Interviewer: What surface of the target does the binder cover?

Designer: A patch of loops, flanked by a strand and parts of helices, on a protein-glutamate O-methyltransferase from Carboxydothermus. It mixes exposed hydrophobic side chains and backbone with several charged groups.

Interviewer: The target sequence is: MNFAEFKAEVYKRYGIDLNQYKENQVQRRLNLFLEKSGLKDFGNLLLAMDKDSKMFEKFIDTLTINVTEFFRDPKIFFKLYEKYLPEFKGKGNLKIWSAGCSTGAEPYSVAIFLEELGFKNYRLDASDLDENILKAAREGKFGPEALKNVPREWITKYFDREGEVYQVKAALRQKVNFKRQNLLKDSFDKGYHLILCRNVIIYFTKEAQDGLYRKFSESLAPQGILFIGGSEVIFNPEKYRLIRLEPCFYRRLG

The starting design, a 66-residue minibinder, is: GFEEMRRLFEQYIRKIEDESMRKFLREVDEQVREMDDDELAARHILGAMKNLDEVDEEFLEKLRRQ

Predicted complex (target, then binder):
Amino acid sequence: MNFAEFKAEVYKRYGIDLNQYKENQVQRRLNLFLEKSGLKDFGNLLLAMDKDSKMFEKFIDTLTINVTEFFRDPKIFFKLYEKYLPEFKGKGNLKIWSAGCSTGAEPYSVAIFLEELGFKNYRLDASDLDENILKAAREGKFGPEALKNVPREWITKYFDREGEVYQVKAALRQKVNFKRQNLLKDSFDKGYHLILCRNVIIYFTKEAQDGLYRKFSESLAPQGILFIGGSEVIFNPEKYRLIRLEPCFYRRLG
Amino acid sequence: GFEEMRRLFEQYIRKIEDESMRKFLREVDEQVREMDDDELAARHILGAMKNLDEVDEEFLEKLRRQ
């Protein structure tokens, strides 16, 4: 079974469209996965995934980016705390979405900001394709490297420590609504004041990225903020009704 | 390093005839000058080049070597 046939079968059986990923990158990752798993080819991988949900979960893990760092790119991330989240004080219930949340460090970072800024009522959605990573994200357990950008006082305030394991306190974990979501297939909820989608879409084709930026813009409330990664620079944001405010931050017009 | 990358990027922008592309890259250049993180700024320049409608792979590789 060649890679093109494998992609077609994966879409047919699981609804995952590998054609919307940059082919060389996804094929390289999957070839390494075959070697690690002792599988000869994509046909054997397909059979193994059908027989064993654990193998399917490992396949999904291979497609996703698992970044574990609170306040990743902290000088830019903290602009959310200093500049953009304060704009929403006193304007009703805040609705936020961390798209491609990985291990949960991103949505928990946002939750910490919201608690520190005194937001009483907010909805914080966090989604990822990888159900295994979501299970870990709900538990909120991290090693010390993940917390390197977290101020010491916030570590004490928001985490319980046992040895080298830091667990986000239950009160904060309860603030995040984790759900499985396929960004390339699923419809999006609407009315978000803030959407984070950082270091996710760089692996998608330009056509897939174009579709996602349109859907994100439609998902934002008027004047809502799209926060993306440092390598994810939108060339013509106005065609999505977005304007660039500064690196990584875009605002929906209207 | 980053200073040489920025110098090359600025020179490249001056050669661009497409007004929309030149405006975009100039905005990127201006924004990265205000960034307090050279590594992030370098990633931003590289990201901007990769996200053009037509990617200049030769120049992108020249930037990566910086």

How do they meet?

Designer: All structures and outcomes here are computed predictions, and none has been confirmed by experiment. The binder's second and third helices lie across the target's Gly230 to Phe235 loop and its Arg244 to Pro247 stretch, with salt bridges to the target's Asp73, Lys75 and Arg244. Each variant is compared with the template, meaning the best design so far.

Interviewer: The first edit is H44L, in the third helix. What does the histidine touch?

Designer: It hydrogen-bonds to the backbone of the target's Gly230 and rests against Val233 and Pro247. The variant underperforms in silico, and no reliable binding arrangement emerges. Leucine has neither a flat ring nor a polar group, and either loss could matter.

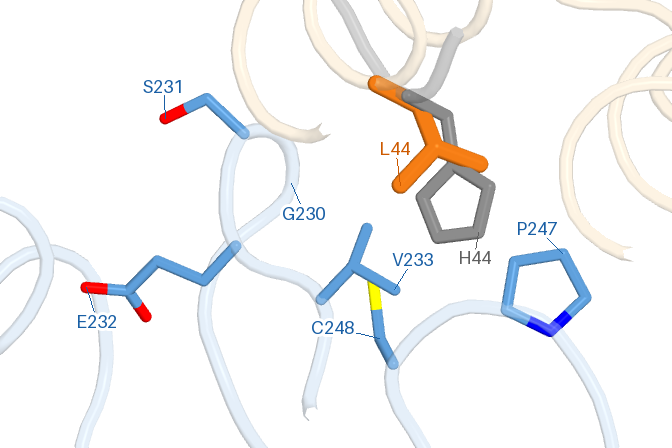
H44L beside the target's Gly230, Val233 and Pro247, with the old side chain gray, the new one orange and target residues blue. Dashes in these pictures mark polar contacts in a single prediction; the text follows the consensus of the predictions, so the two can differ.

Interviewer: What about A48E, one turn along?

Designer: The binder's Ala48 sits against the target's Val233. Predicted affinity decreases sharply, and the binder's placement becomes uncertain. Glutamate probably forces bulk and charge into a close hydrophobic contact.

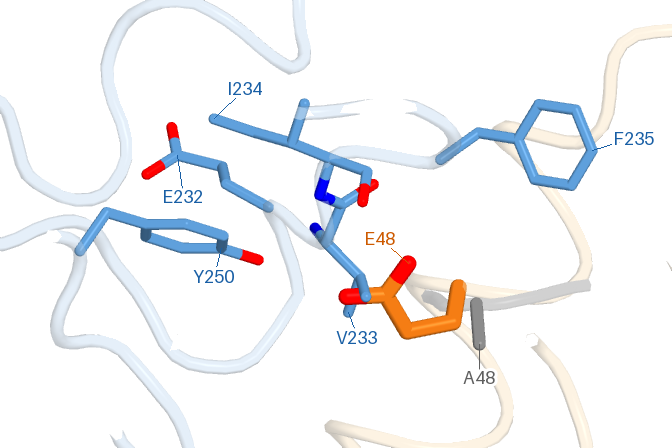
A48E, laid onto the template's pose, near the target's Glu232, Val233 and Phe235.

Interviewer: And L40F, near the start of that helix?

Designer: Leu40 touches the target's Asp73 and Ile76. This variant outperforms the starting design in silico and becomes the template. Phenylalanine keeps both contacts and also reaches the target's Gly230 and Cys248, so the ring seems to fill space that leucine leaves open. Elsewhere, the binder's Met21 meets the target's Phe235, while its Asp36 loses a backbone hydrogen bond to Lys75.

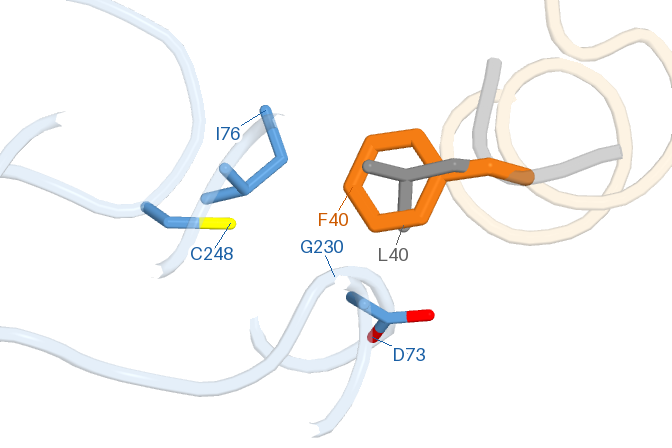
L40F among the target's Asp73, Ile76, Gly230 and Cys248.

Interviewer: How does R43Y fare on that template?

Designer: Arg43, also in the third helix, forms a salt bridge with the target's Asp73. With the edit, predicted affinity decreases. Tyrosine lies against the target's Gly230 and Ser231 instead, and the binder's Asn51 loses its hydrogen bond to the target's Val233 backbone. The new contacts apparently fail to repay the lost charge pair.

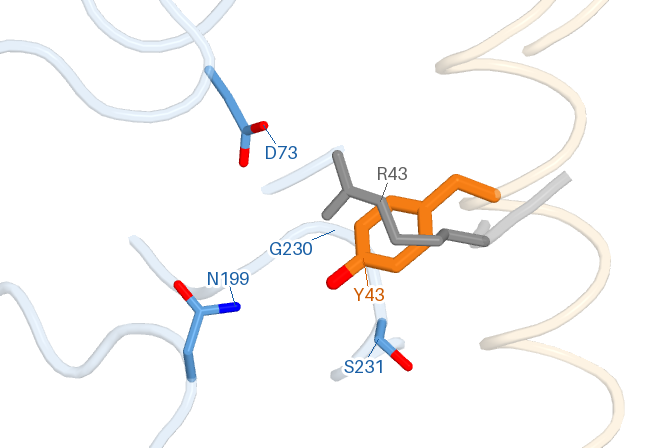
R43Y with the target's Asp73, Gly230 and Ser231.

Interviewer: What happens with H44I?

Designer: In this template, His44 has its earlier contacts plus a hydrogen bond to the target's Arg244. The variant underperforms in silico. Isoleucine touches the target's Gly230 and Pro247, but misses Val233 and makes neither hydrogen bond. A short, branched side chain may be unable to span the site.

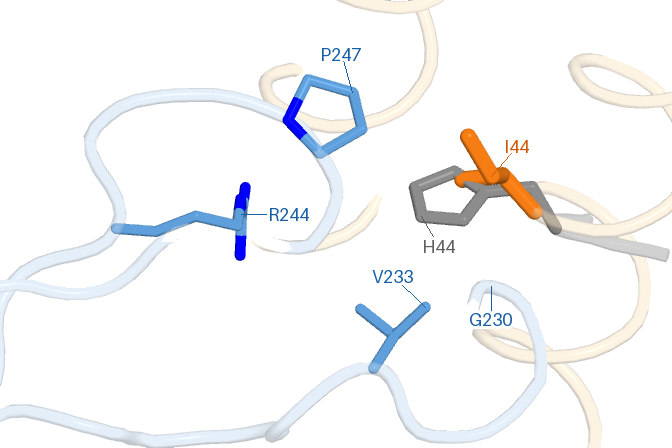
H44I near the target's Gly230, Val233, Arg244 and Pro247.

Interviewer: Next come E27A, M35L and L52E together. Where are those?

Designer: Glu27, in the second helix, only grazes the target's Arg244 in this template. Met35 and Leu52 are in loops: the first contacts the target's Pro247, and the second leans on its Phe235 and makes a backbone hydrogen bond to its Lys206. Together the edits decrease predicted affinity. Ala27 has no lasting contact, Leu35 and Glu52 only brush the target, and the binder's Asn51 loses its hydrogen bond to the target's Ser231. Putting a charge beside Phe235 is a plausible cost, but the three effects cannot be separated.

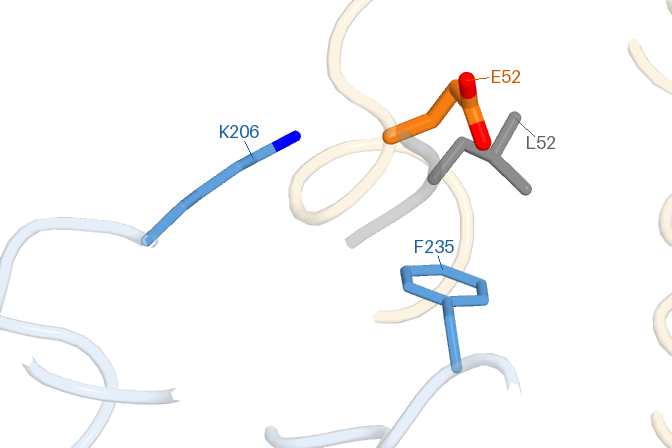
L52E beside the target's Lys206 and Phe235.

Interviewer: And H44Y?

Designer: His44 again starts with hydrogen bonds to the target's Gly230 and Arg244, and contacts with Val233 and Pro247. Predicted affinity increases, so Tyr44 joins Phe40 in the template. Tyrosine covers Gly230, Val233 and Pro247 without either hydrogen bond. That suggests a flat ring spanning all three matters more than the polar interactions.

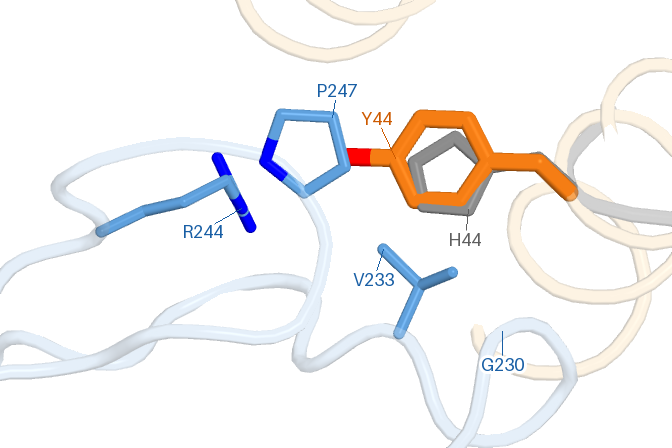
H44Y against the target's Gly230, Val233, Arg244 and Pro247.

Interviewer: What do S20H, Q31M and M35L do as a set?

Designer: In the second helix, Ser20 scarcely reaches the target's Phe235, and Gln31 touches its Pro247, as does Met35 in the following loop. The variant outperforms the template in silico, and all three edits carry forward. His20 meets the target's Phe235 and Asn236, Met31 stretches along Arg244, Glu246 and Pro247, and Leu35 stays on Pro247. The binder's Asp36 also regains its backbone hydrogen bond to the target's Lys75. Broader coverage may explain the gain, though no single edit can take the credit.

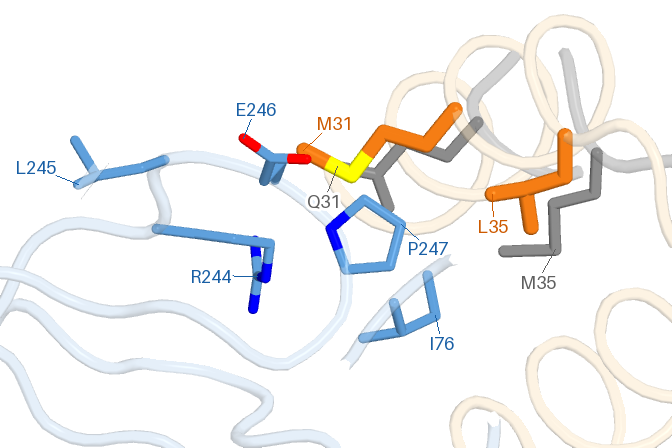
Q31M and M35L near the target's Ile76, Arg244, Glu246 and Pro247.

Interviewer: Now take F24M, F40H and N51D.

Designer: Phe24, in the second helix, nestles against the target's Val233, Phe235 and Arg244. Phe40 holds its four contacts, and Asn51, in the third helix, hydrogen-bonds to the target's Ser231 backbone and touches Val233. The combination underperforms by a wide margin in silico, with no dependable placement. It removes one ring, makes another polar and adds a negative charge near the target's backbone, and any of these could be responsible.

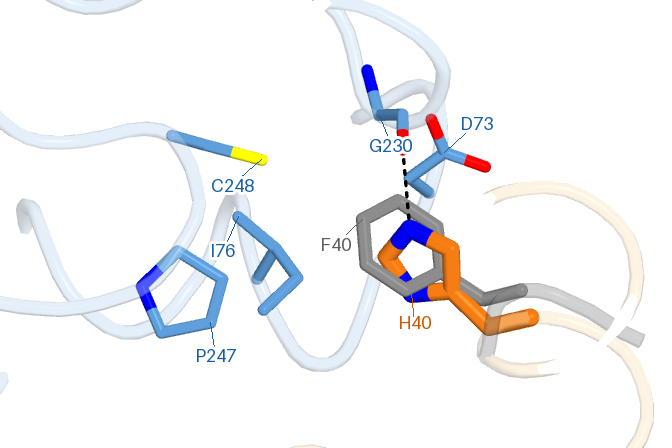
F40H among the target's Asp73, Ile76, Gly230 and Cys248.

Interviewer: What about Y44L?

Designer: Tyr44 bridges the target's Gly230, Val233 and Pro247. There is a large decrease in predicted affinity. Leucine, like isoleucine, keeps Gly230 and Pro247 but loses Val233, which again points to the ring's reach. The binder's Leu35 also slips off the target's Pro247, and its Arg43 comes near a like charge, the target's Arg72.

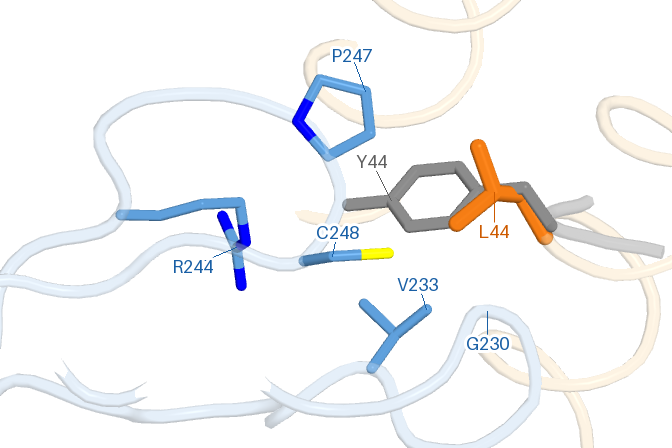
Y44L with the target's Gly230, Val233 and Pro247.

Interviewer: How about F24W, D37N and A48V?

Designer: Phe24 and Ala48 both touch the target's Val233, with Phe24 also on Phe235 and Arg244. Asp37, in a binder loop, only skims the target's Lys75. Predicted affinity decreases steeply, and no convincing complex forms. Two enlarged side chains might crowd Val233, but the blame cannot be assigned from this variant.

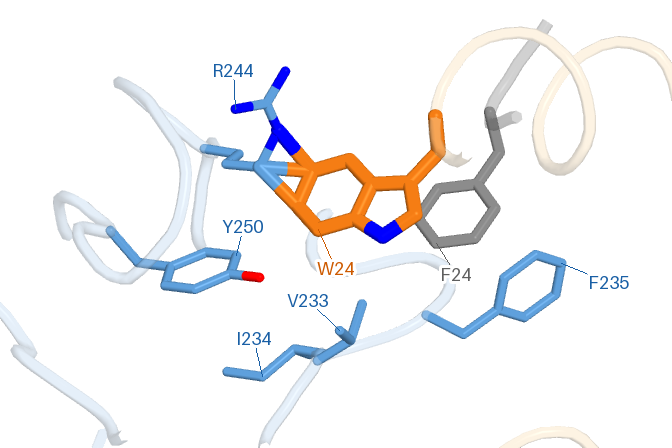
F24W near the target's Val233, Phe235 and Arg244.

Interviewer: And H20Q, F24I and R43I?

Designer: His20 contacts the target's Phe235 and Asn236, Phe24 has the same three partners, and Arg43 pairs with the target's Asp73. In silico, this variant greatly underperforms, and its position on the target is unresolved. Losing two rings and a salt bridge together could explain that, although their shares are unknown.

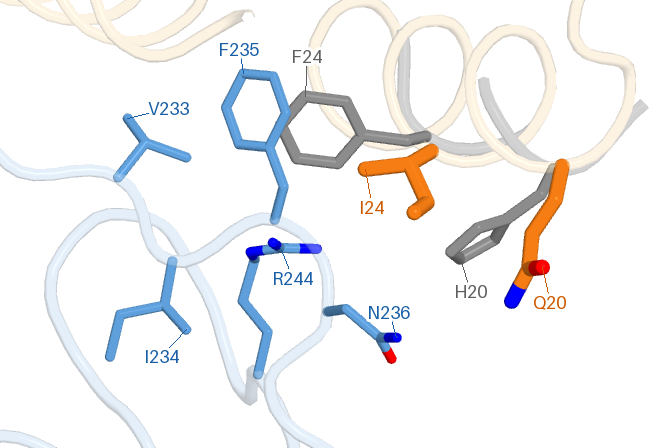
F24I and H20Q near the target's Val233, Phe235, Asn236 and Arg244.

Interviewer: What does F24W do alone?

Designer: It replaces the ring lying against the target's Val233, Phe235 and Arg244, and predicted affinity decreases substantially. Tryptophan touches the same three residues, so the contacts do not readily explain it. The binder's His20 trades its Phe235 contact for a hydrogen bond to the target's Asn236, perhaps a sign that the larger ring disturbs the local fit.

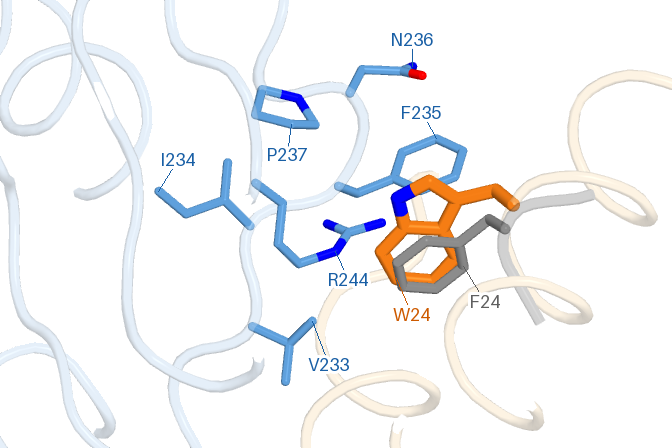
F24W with the target's Val233, Phe235, Asn236 and Arg244.

Interviewer: What about K50F, in the third helix?

Designer: Lys50 makes only glancing contact with the target's Lys206. Predicted affinity is essentially unchanged, and the template stays. Phenylalanine reaches the target's Lys22, Gln25, Ile202 and Tyr203, so added contacts do not automatically help. Why these bring no gain is unclear.

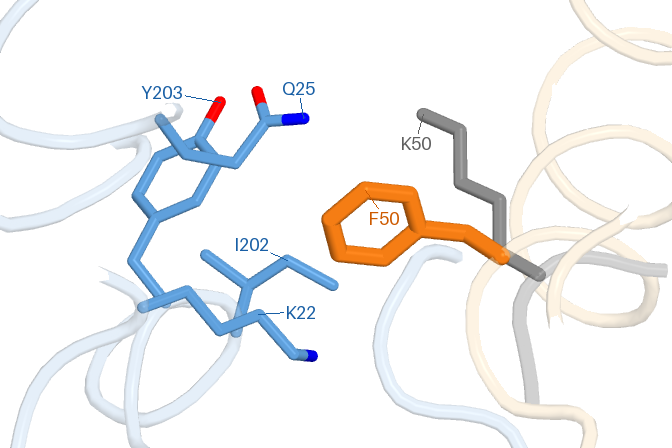
K50F beside the target's Lys22, Gln25, Ile202 and Tyr203.

Interviewer: And H20D?

Designer: His20 rests against the target's Phe235 and Asn236. The variant performs about level with the template in silico and is not carried forward. Aspartate only brushes Phe235, so the histidine's contacts seem dispensable. That hints that the earlier three-edit gain owes more to positions 31 and 35.

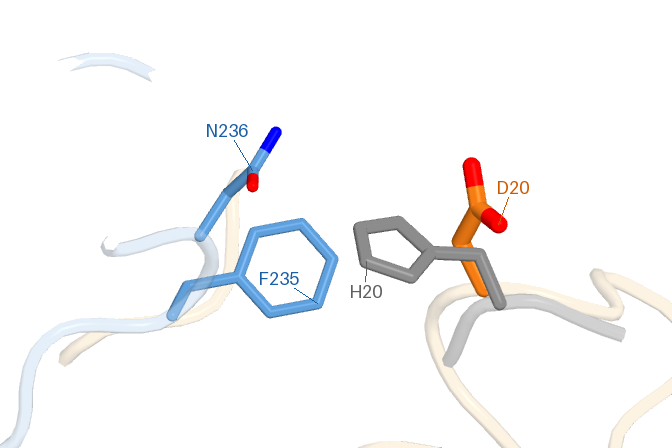
H20D next to the target's Phe235 and Asn236.

Interviewer: Which design is best overall?

Designer: The template carrying S20H, Q31M, M35L, L40F and H44Y. It far outperforms the starting design in silico, and its interface is predicted with confidence.

Its sequence is: GFEEMRRLFEQYIRKIEDEHMRKFLREVDEMVRELDDDEFAARYILGAMKNLDEVDEEFLEKLRRQ

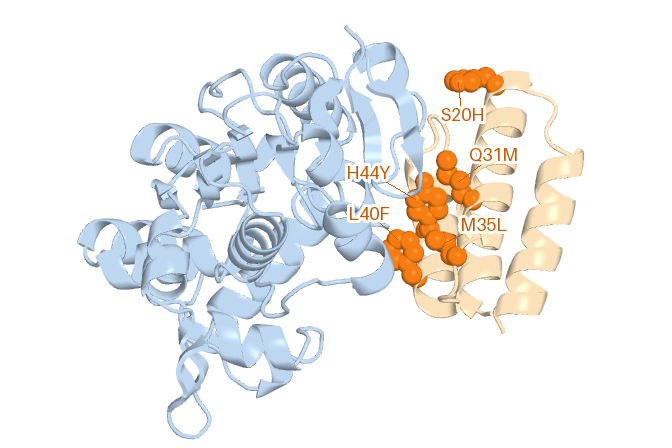
The final complex, with the target pale blue, the binder pale orange and side chains that differ from the start as orange spheres.

Interviewer: So what does this target want from a binder?

Designer: The predictions favor three aromatic side chains: Phe24 against the target's Val233, Phe235 and Arg244, Phe40 between its Ile76, Gly230 and Cys248, and Tyr44 across its Gly230, Val233 and Pro247. They favor a small residue at binder position 48 and an arginine at 43 to pair with the target's Asp73. Met31 and Leu35 appear to suit the area around the target's Pro247, though they are supported only as part of a set. The best design also keeps the binder's Glu27 and Asp36 in salt bridges, and its Asn51 and Leu52 in hydrogen bonds, while positions 20 and 50 look tolerant. The predictions argue against branched aliphatic residues at 44, tryptophan at 24, glutamate at 48, and trading the charge at 43 for a ring.